Target, a phycobilisome protein from Cyanophyceae: MLTQLKRLSIEADGRYASPQELQFCDEYFQSLPLRLSAYQKLKESADEIIALTELKMRAIDPKIFINSTGDFTPTWKKDIEQLVRYAAAALLFNDSDRLNEGLLIWHSTIAKSYKFDRTCKRTFQVMPEVMREYLSPEEFDLLSPLLSLNGVVLG

Starting binder, an 89-residue minibinder: NIKDILEKLKKYVEENPEKVTEETKKEIEELEKALNDPSSTQKTKKKKLVGALKALIKMAIAGDDDPMLKAFVDALGSLEKLVDKSPDN

The predicted pose of the binder on its target:
């Protein structure tokens, strides 16, 4: 959505916007109250979402946060806090560019360096189901495509 | 349909009364006034809609320093000006 708005303001500079150019916003505006509600729920529940995701991951594998350098739970928690913020922003803007950039950096720098691949894969199996508990079905339907796109990158 | 969006905005305010500022409530009221005014143009209605949505987003992201959030609010401001430049009727 942000990219589309920026393009419109450049292309319409010095002329009137066409009805078609203004019309593409209508679907986004229709969804925006729901996106605001979902954004706010994720922002307010971020700590609970992360804590419950951690708990469920440890229940699956008690050593999920242990590698050759020790316990990397604090590193994971810091990174996931940032990714939840990116997911909330992507939801609000209907634009996954920032989320995709953050996930790519996280995968290429942290996951590979610390043999973090299994933890990253498990995070994206567990965290969306935890987020579902904090959102309405309609709100989760707005978020799910943004997370599914990134499943290709992480597995 | 602007009326459908207004009803969704009013529902959001009703469900989240502590999260919506008085300034934002006034912007939504101004949109409703424009929709109920038989002399109001579609241009005026759409401008009021963008203004109300901009106020809501500004309120929701308050206290977040992410430059992307600010860029989005600025993009909505540009859209508001673009609607204002459009011909009536």
């Amino acid at each position: 959505m942000l990219t589309q708005l920026k393009r419109l303001s450049i292309e319409a500079d010095g002329r009137y916007a066409s009805p078609q150019e203004l019309q593409f916003c209508d679907e986004y505006f229709q969804s925006l109250p729901l996106r605001l509600s979902a954004y706010q729920k994720l922002k307010e529940s971020a700590d609970e979402i992360i804590a419950l995701t951690e708990l469920k991951m440890r229940a699956i594998d008690p050593k999920i946060f242990i590698n050759s350098t020790g316990d990397f739970t604090p590193t994971w928690k810091k990174d996931i806090e940032q990714l939840v913020r990116y997911a909330a922003a992507a939801l609000l803007f209907n634009d996954s560019d920032r989320l995709n950039e953050g996930l790519l950096i996280w995968h290429s720098t942290i996951a590979k360096s610390y043999k973090f691949d299994r933890t990253c894969k498990r995070t994206f199996q567990v965290m969306p189901e935890v987020m579902r508990e904090y959102l309405s079905p309609e709100e989760f339907d707005l978020l799910s495509p943004l997370l599914s796109l990134n499943g290709v990158v992480l597995g | 349909n602007i009326k459908d969006i207004l009803e969704k905005l009013k529902k959001y305010v009703e469900e989240n009364p502590e999260k919506v500022t008085e300034e934002t409530k006034k912007e939504i009221e101004e949109l409703e006034k424009a929709l109920n005014d038989p002399s109001s143009t579609q241009k005026t209605k759409k401008k009021k809609l963008v203004g109300a949505l901009k106020a809501l987003i500004k309120m929701a992201i308050a206290g977040d320093d992410d430059p992307m959030l600010k860029a989005f609010v600025d993009a909505l401001g540009s859209l508001e000006k673009l609607v204002d430049k459009s011909p009536d009727n």

The site is a mostly helical surface of the target. Leu2, Leu5, Phe29, Leu32, Pro33, Leu36, Tyr39 and Phe93 provide nonpolar patches, accompanied by polar residues such as Gln40, Glu44, Asp95 and Arg98. The binder meets it with helices 1, 3 and 4 and several loops. Every structure and binding outcome here is predicted, and none is measured.

The first mutant is Met68→Tyr, in helix 4 of the binder, where methionine rests against the target's Leu2, Phe93 and Arg98. Predicted binding is stronger, and this becomes the parent sequence. Tyrosine keeps those partners, adds Ala89, and hydrogen-bonds to both the side chain and backbone of Asp95. A ring tipped with a hydroxyl probably suits a spot where nonpolar surface meets a polar loop.

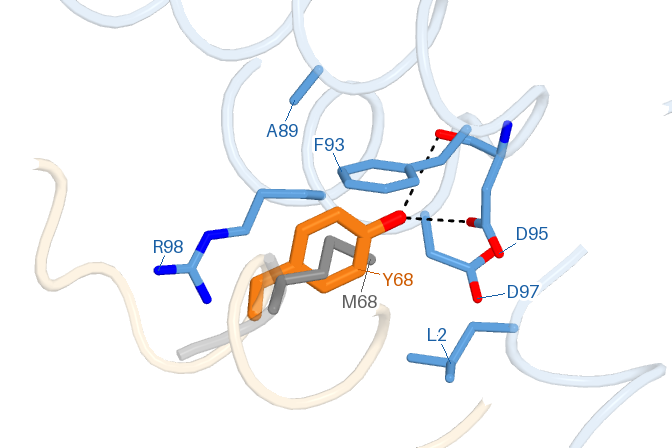
Met68→Tyr near the target's Leu2, Phe93, Asp95 and Arg98, with the old side chain gray, the new one orange and target residues blue. Dashes in these pictures mark polar contacts in a single prediction; the text follows the consensus of the predictions, so the two can differ.

Ile57→Phe changes a helix 3 residue that touches the target's Leu32 and Phe93. The mutant has much weaker predicted binding and is dropped. The ring keeps Phe93 but trades Leu32 for Leu92, while binder Val50 loses the target's Phe29. The bulkier side chain may push helix 3 out of position.

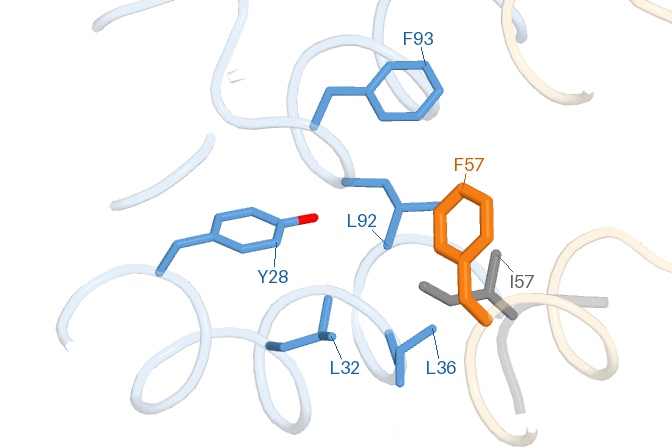
Ile57→Phe among the target's Leu32, Leu92 and Phe93.

The next mutant combines Tyr12→His and Ser78→Glu. Tyr12, in helix 1, lies against the target's Leu36 and Ser37, and Ser78, in helix 4, only grazes the target's Ser9. Together they strengthen predicted binding, so both enter the parent sequence. His12 retains only Leu36, and Glu78 remains marginal. Elsewhere, binder Asn16, Leu49 and Ala71 gain contact with the target's Gln40, Phe29 and Leu2, respectively. The binder may settle differently, but neither edit can be credited alone.

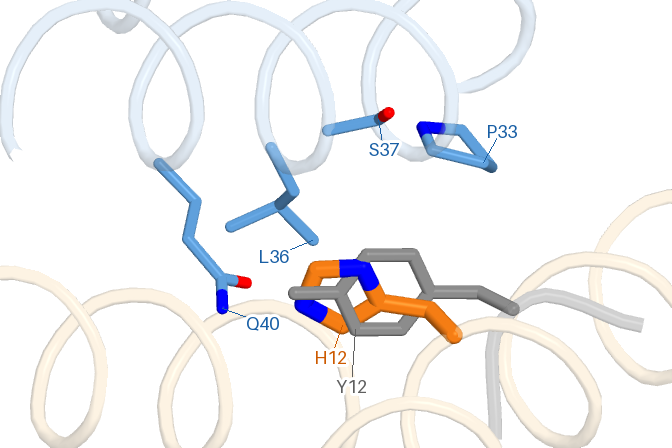
Tyr12→His beside the target's Leu36, Ser37 and Gln40.

Tyr68→His alters a residue that, in the current parent sequence, touches the target's Leu2 and Arg98 and hydrogen-bonds to Asp95. Predicted binding weakens, and tyrosine stays. Histidine holds only Arg98. Although it can also form hydrogen bonds, it is probably too short to span from Leu2 to Asp95.

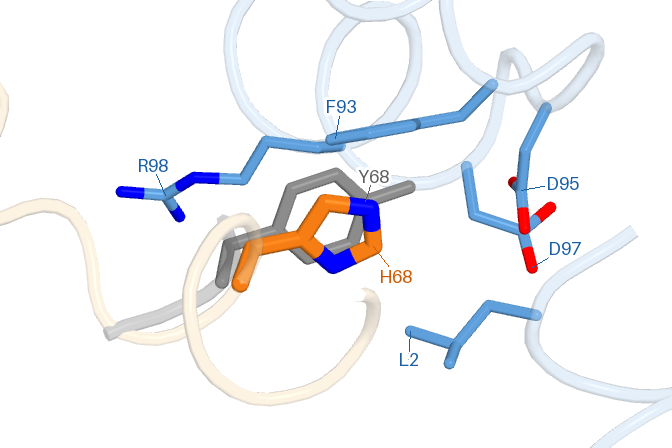
Tyr68→His with the target's Leu2, Asp95 and Arg98.

In the binder's C-terminal loop, Pro87→Ala replaces a proline lying against the target's Tyr16. There is little change in predicted binding, and the edit is not kept. Alanine only brushes Tyr16, which suggests that this peripheral contact contributes little.

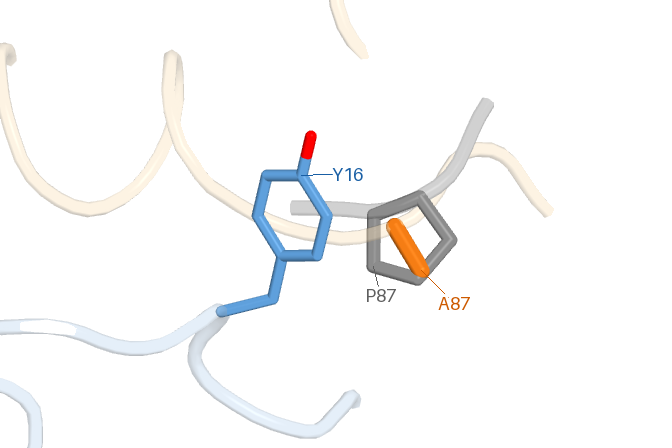
Pro87→Ala next to the target's Tyr16.

Asn16→Pro and Ile57→Met come together. Asn16, in a binder loop, hydrogen-bonds to the target's Gln40, and Ile57 sits against Leu32 and Phe93. This pair makes predicted binding much weaker and is discarded. Proline gives up the hydrogen bond, methionine exchanges Phe93 for Leu92, and the salt bridge from binder Lys19 to target Glu44 disappears. Proline could distort the loop, or methionine could fit less well than branched isoleucine; this mutant cannot separate the two.

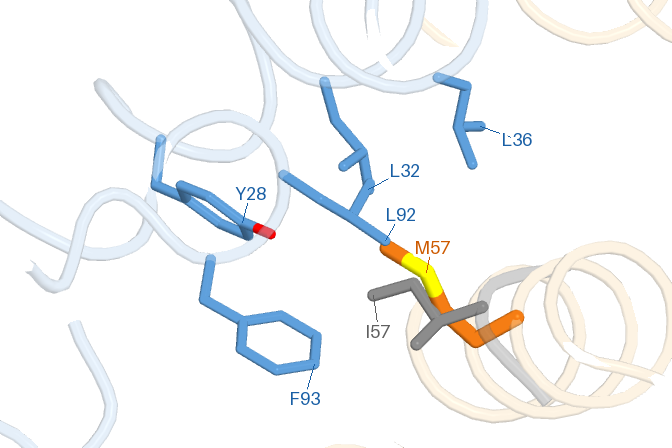
Ile57→Met near the target's Leu32, Leu92 and Phe93.

Tyr68→Met restores the starting residue in place of the tyrosine that contacts the target's Leu2, Asp95 and Arg98. The result is weaker predicted binding, so the parent sequence stands. Methionine now touches only Arg98, and the new contacts of binder Phe72 with the target's Leu5 and Tyr28 apparently do not compensate. Tyrosine's advantage thus persists alongside His12 and Glu78, plausibly through its reach to Asp95.

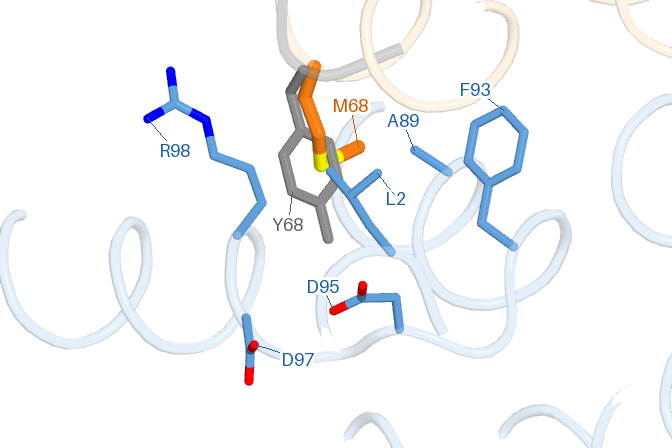
Tyr68→Met beside the target's Leu2, Asp95 and Arg98.

Ile61→Leu moves the branch point of a helix 3 side chain that leans on the target's Tyr39. Binding is predicted to be weaker, and isoleucine is retained. Leucine keeps Tyr39 and adds Phe93, and binder Glu78 gains a hydrogen bond to Ser9, but binder Leu82 and Pro87 lose the target's Ala12 and Tyr16. The local contacts do not explain the decline, though the distant changes suggest a shift of the whole binder.

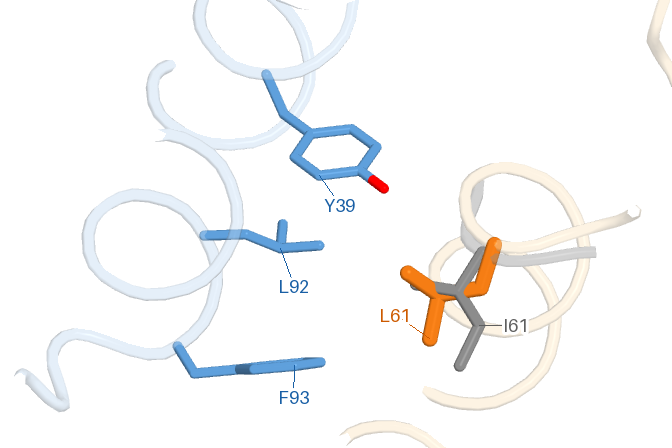
Ile61→Leu with the target's Tyr39, Leu92 and Phe93.

Another mutant pairs Leu49→Ala in helix 3 with Leu79→Phe in helix 4. Both leucines touch the target's Phe29, and Leu79 also meets Cys25. Predicted binding is far weaker, and neither edit is carried forward. Ala49 has no lasting contact, while Phe79 lies against Leu5, Leu8, Leu22 and Cys25 but leaves Phe29. Uncovering Phe29 may be the cost, or the new ring may crowd its neighbors. The blame cannot be assigned to one edit.

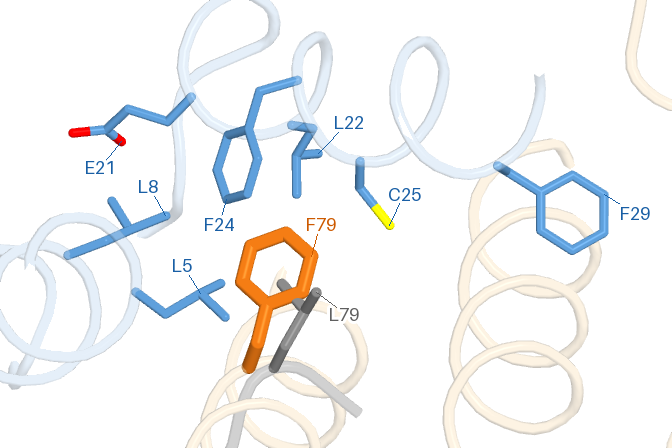
Leu79→Phe among the target's Leu5, Leu8, Leu22, Cys25 and Phe29.

Lys8→Val changes a helix 1 residue resting on the target's Pro33. Predicted binding becomes much weaker, and lysine stays. Valine still touches Pro33, and the only contact lost is between binder Ala71 and target Leu2, so the contacts leave the size of the drop unexplained. Valine's lower helix propensity or the loss of lysine's length and charge could matter.

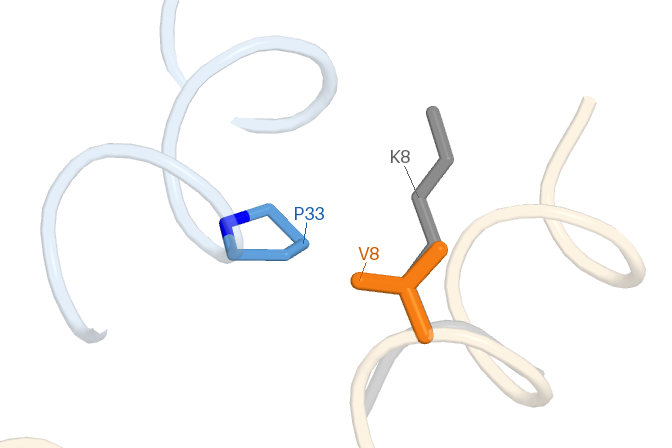
Lys8→Val beside the target's Pro33.

Asn16→Ala replaces the loop residue that hydrogen-bonds to the target's Gln40. Predicted binding is about the same, and the parent sequence is unchanged. Alanine makes no persistent contact, and binder Ala71 again leaves Leu2, so both interactions seem dispensable. The earlier decline with Pro16 and Met57 therefore probably involves more than this hydrogen bond.

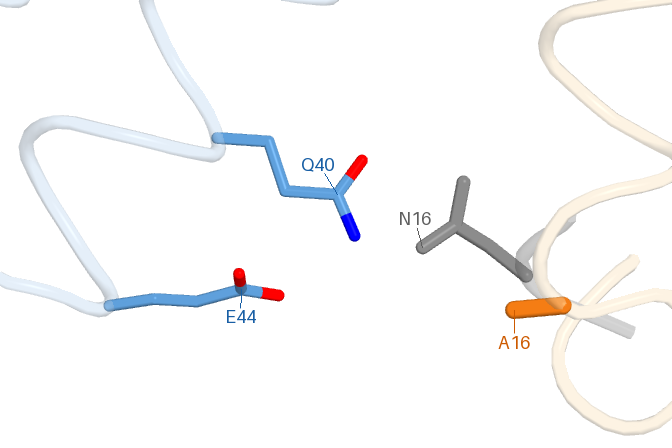
Asn16→Ala near the target's Gln40 and Glu44.

Leu53→Ala shortens a helix 3 residue that contacts the target's Phe29 and Leu32. This edit gives stronger predicted binding and joins the parent sequence. Alanine keeps Phe29 and releases Leu32. Binder Tyr68 gains Phe93 and Leu79 gains Leu5, while binder Ala71, Phe72 and Lys85 lose Leu2, Asp95 and Tyr16, respectively. Leucine may be slightly too large here, with a methyl group letting the surrounding helices seat more comfortably.

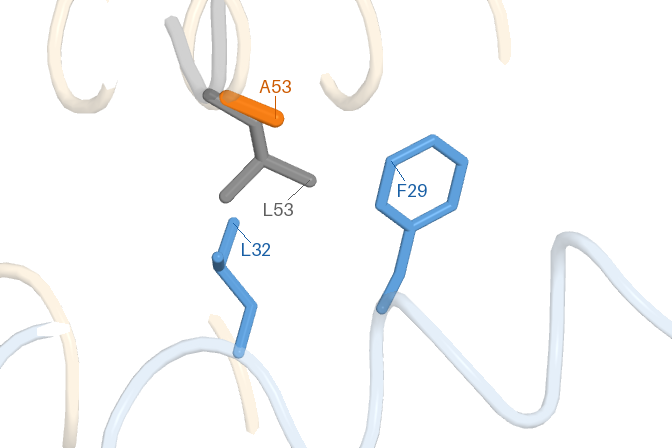
Leu53→Ala against the target's Phe29 and Leu32.

Ala62→Glu puts a charge in the binder loop after helix 3, where alanine has no regular contact with the target. Predicted binding hardly moves, and the edit is left out. Glutamate finds no partner either, as would be expected if it faces solvent.

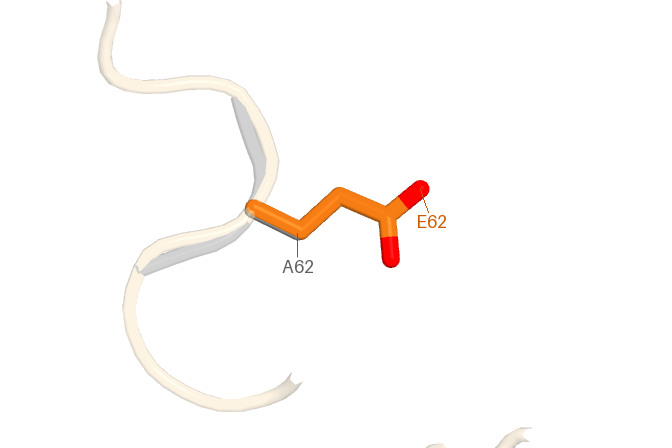
Ala62→Glu, with no target residue close enough to be drawn.

Lys8→Val is now made in the parent sequence containing Ala53, where lysine still lies on the target's Pro33. Predicted binding is weaker, by less than before, and the mutant is set aside. Valine preserves the Pro33 contact and nothing else changes. The preference for lysine holds in both backgrounds without a clear explanation from the contacts.

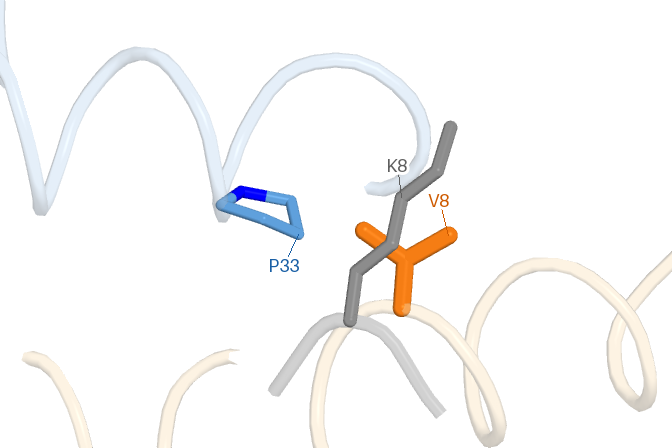
Lys8→Val at the target's Pro33, in the binder containing Ala53.

Lys46→Gln is combined with Tyr68→Asp. Lys46, in helix 3, forms a salt bridge with the target's Asp26, while Tyr68 touches Leu2, Phe93 and Arg98 and hydrogen-bonds to the Asp95 backbone. The mutant shows weaker predicted binding and is not adopted. Gln46 loses hold of the target. Asp68 keeps Phe93 and forms a salt bridge with Arg98, but gives up Leu2 and Asp95, and binder Ile57 loses Phe93. The new charge pair apparently fails to offset these losses, though either edit could be responsible.

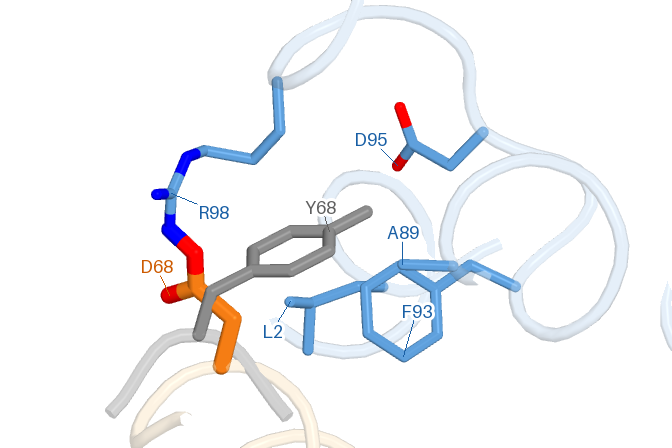
Tyr68→Asp among the target's Leu2, Phe93, Asp95 and Arg98.

The best design carries Tyr12→His, Leu53→Ala, Met68→Tyr and Ser78→Glu. Its predicted binding is much stronger than that of the starting binder, and its interface is modelled with confidence.

Final sequence: NIKDILEKLKKHVEENPEKVTEETKKEIEELEKALNDPSSTQKTKKKKLVGAAKALIKMAIAGDDDPYLKAFVDALGELEKLVDKSPDN

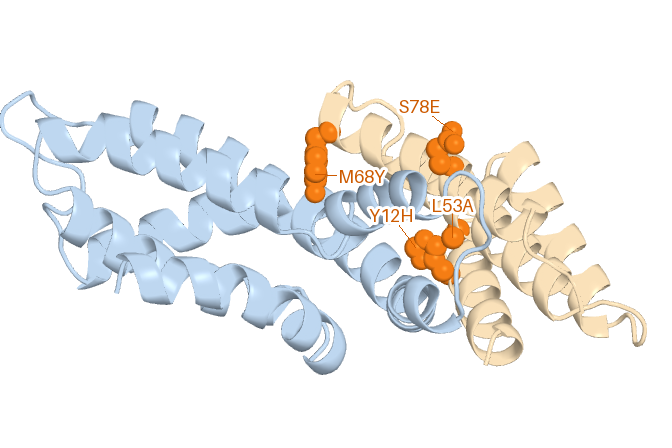
The final complex, with the target pale blue, the binder pale orange and side chains that differ from the start shown as orange spheres.

The predictions favor a nonpolar interface with carefully sized side chains. Binder Ile5, Leu49, Val50, Ala53, Leu76 and Leu79 surround the target's Phe29, and at position 53 small alanine does better than leucine. Binder Ile57 meets Leu32, Leu92 and Phe93, Ile61 meets Tyr39, and Phe72 covers the patch around Leu2, Tyr28 and Phe93. At binder position 68, the preferred residue is tyrosine, long enough to lie against Leu2, Phe93 and Arg98 while hydrogen-bonding to Asp95.

Around this core, the predictions favor keeping binder Lys8 and, as a pair, His12 and Glu78. Binder Lys19, Lys46 and Asp66 form salt bridges with the target's Glu44, Asp26 and Arg98, although none is tested alone. Binder positions 16 and 87 tolerate alanine, and position 62 tolerates glutamate.

The single edits to avoid, by these predictions, are phenylalanine at 57, leucine at 61, valine at 8, and histidine or methionine at 68. Pro16 with Met57, Ala49 with Phe79, and Gln46 with Asp68 are disfavored as combinations. On this target, a larger side chain or an added contact does not by itself bring stronger predicted binding.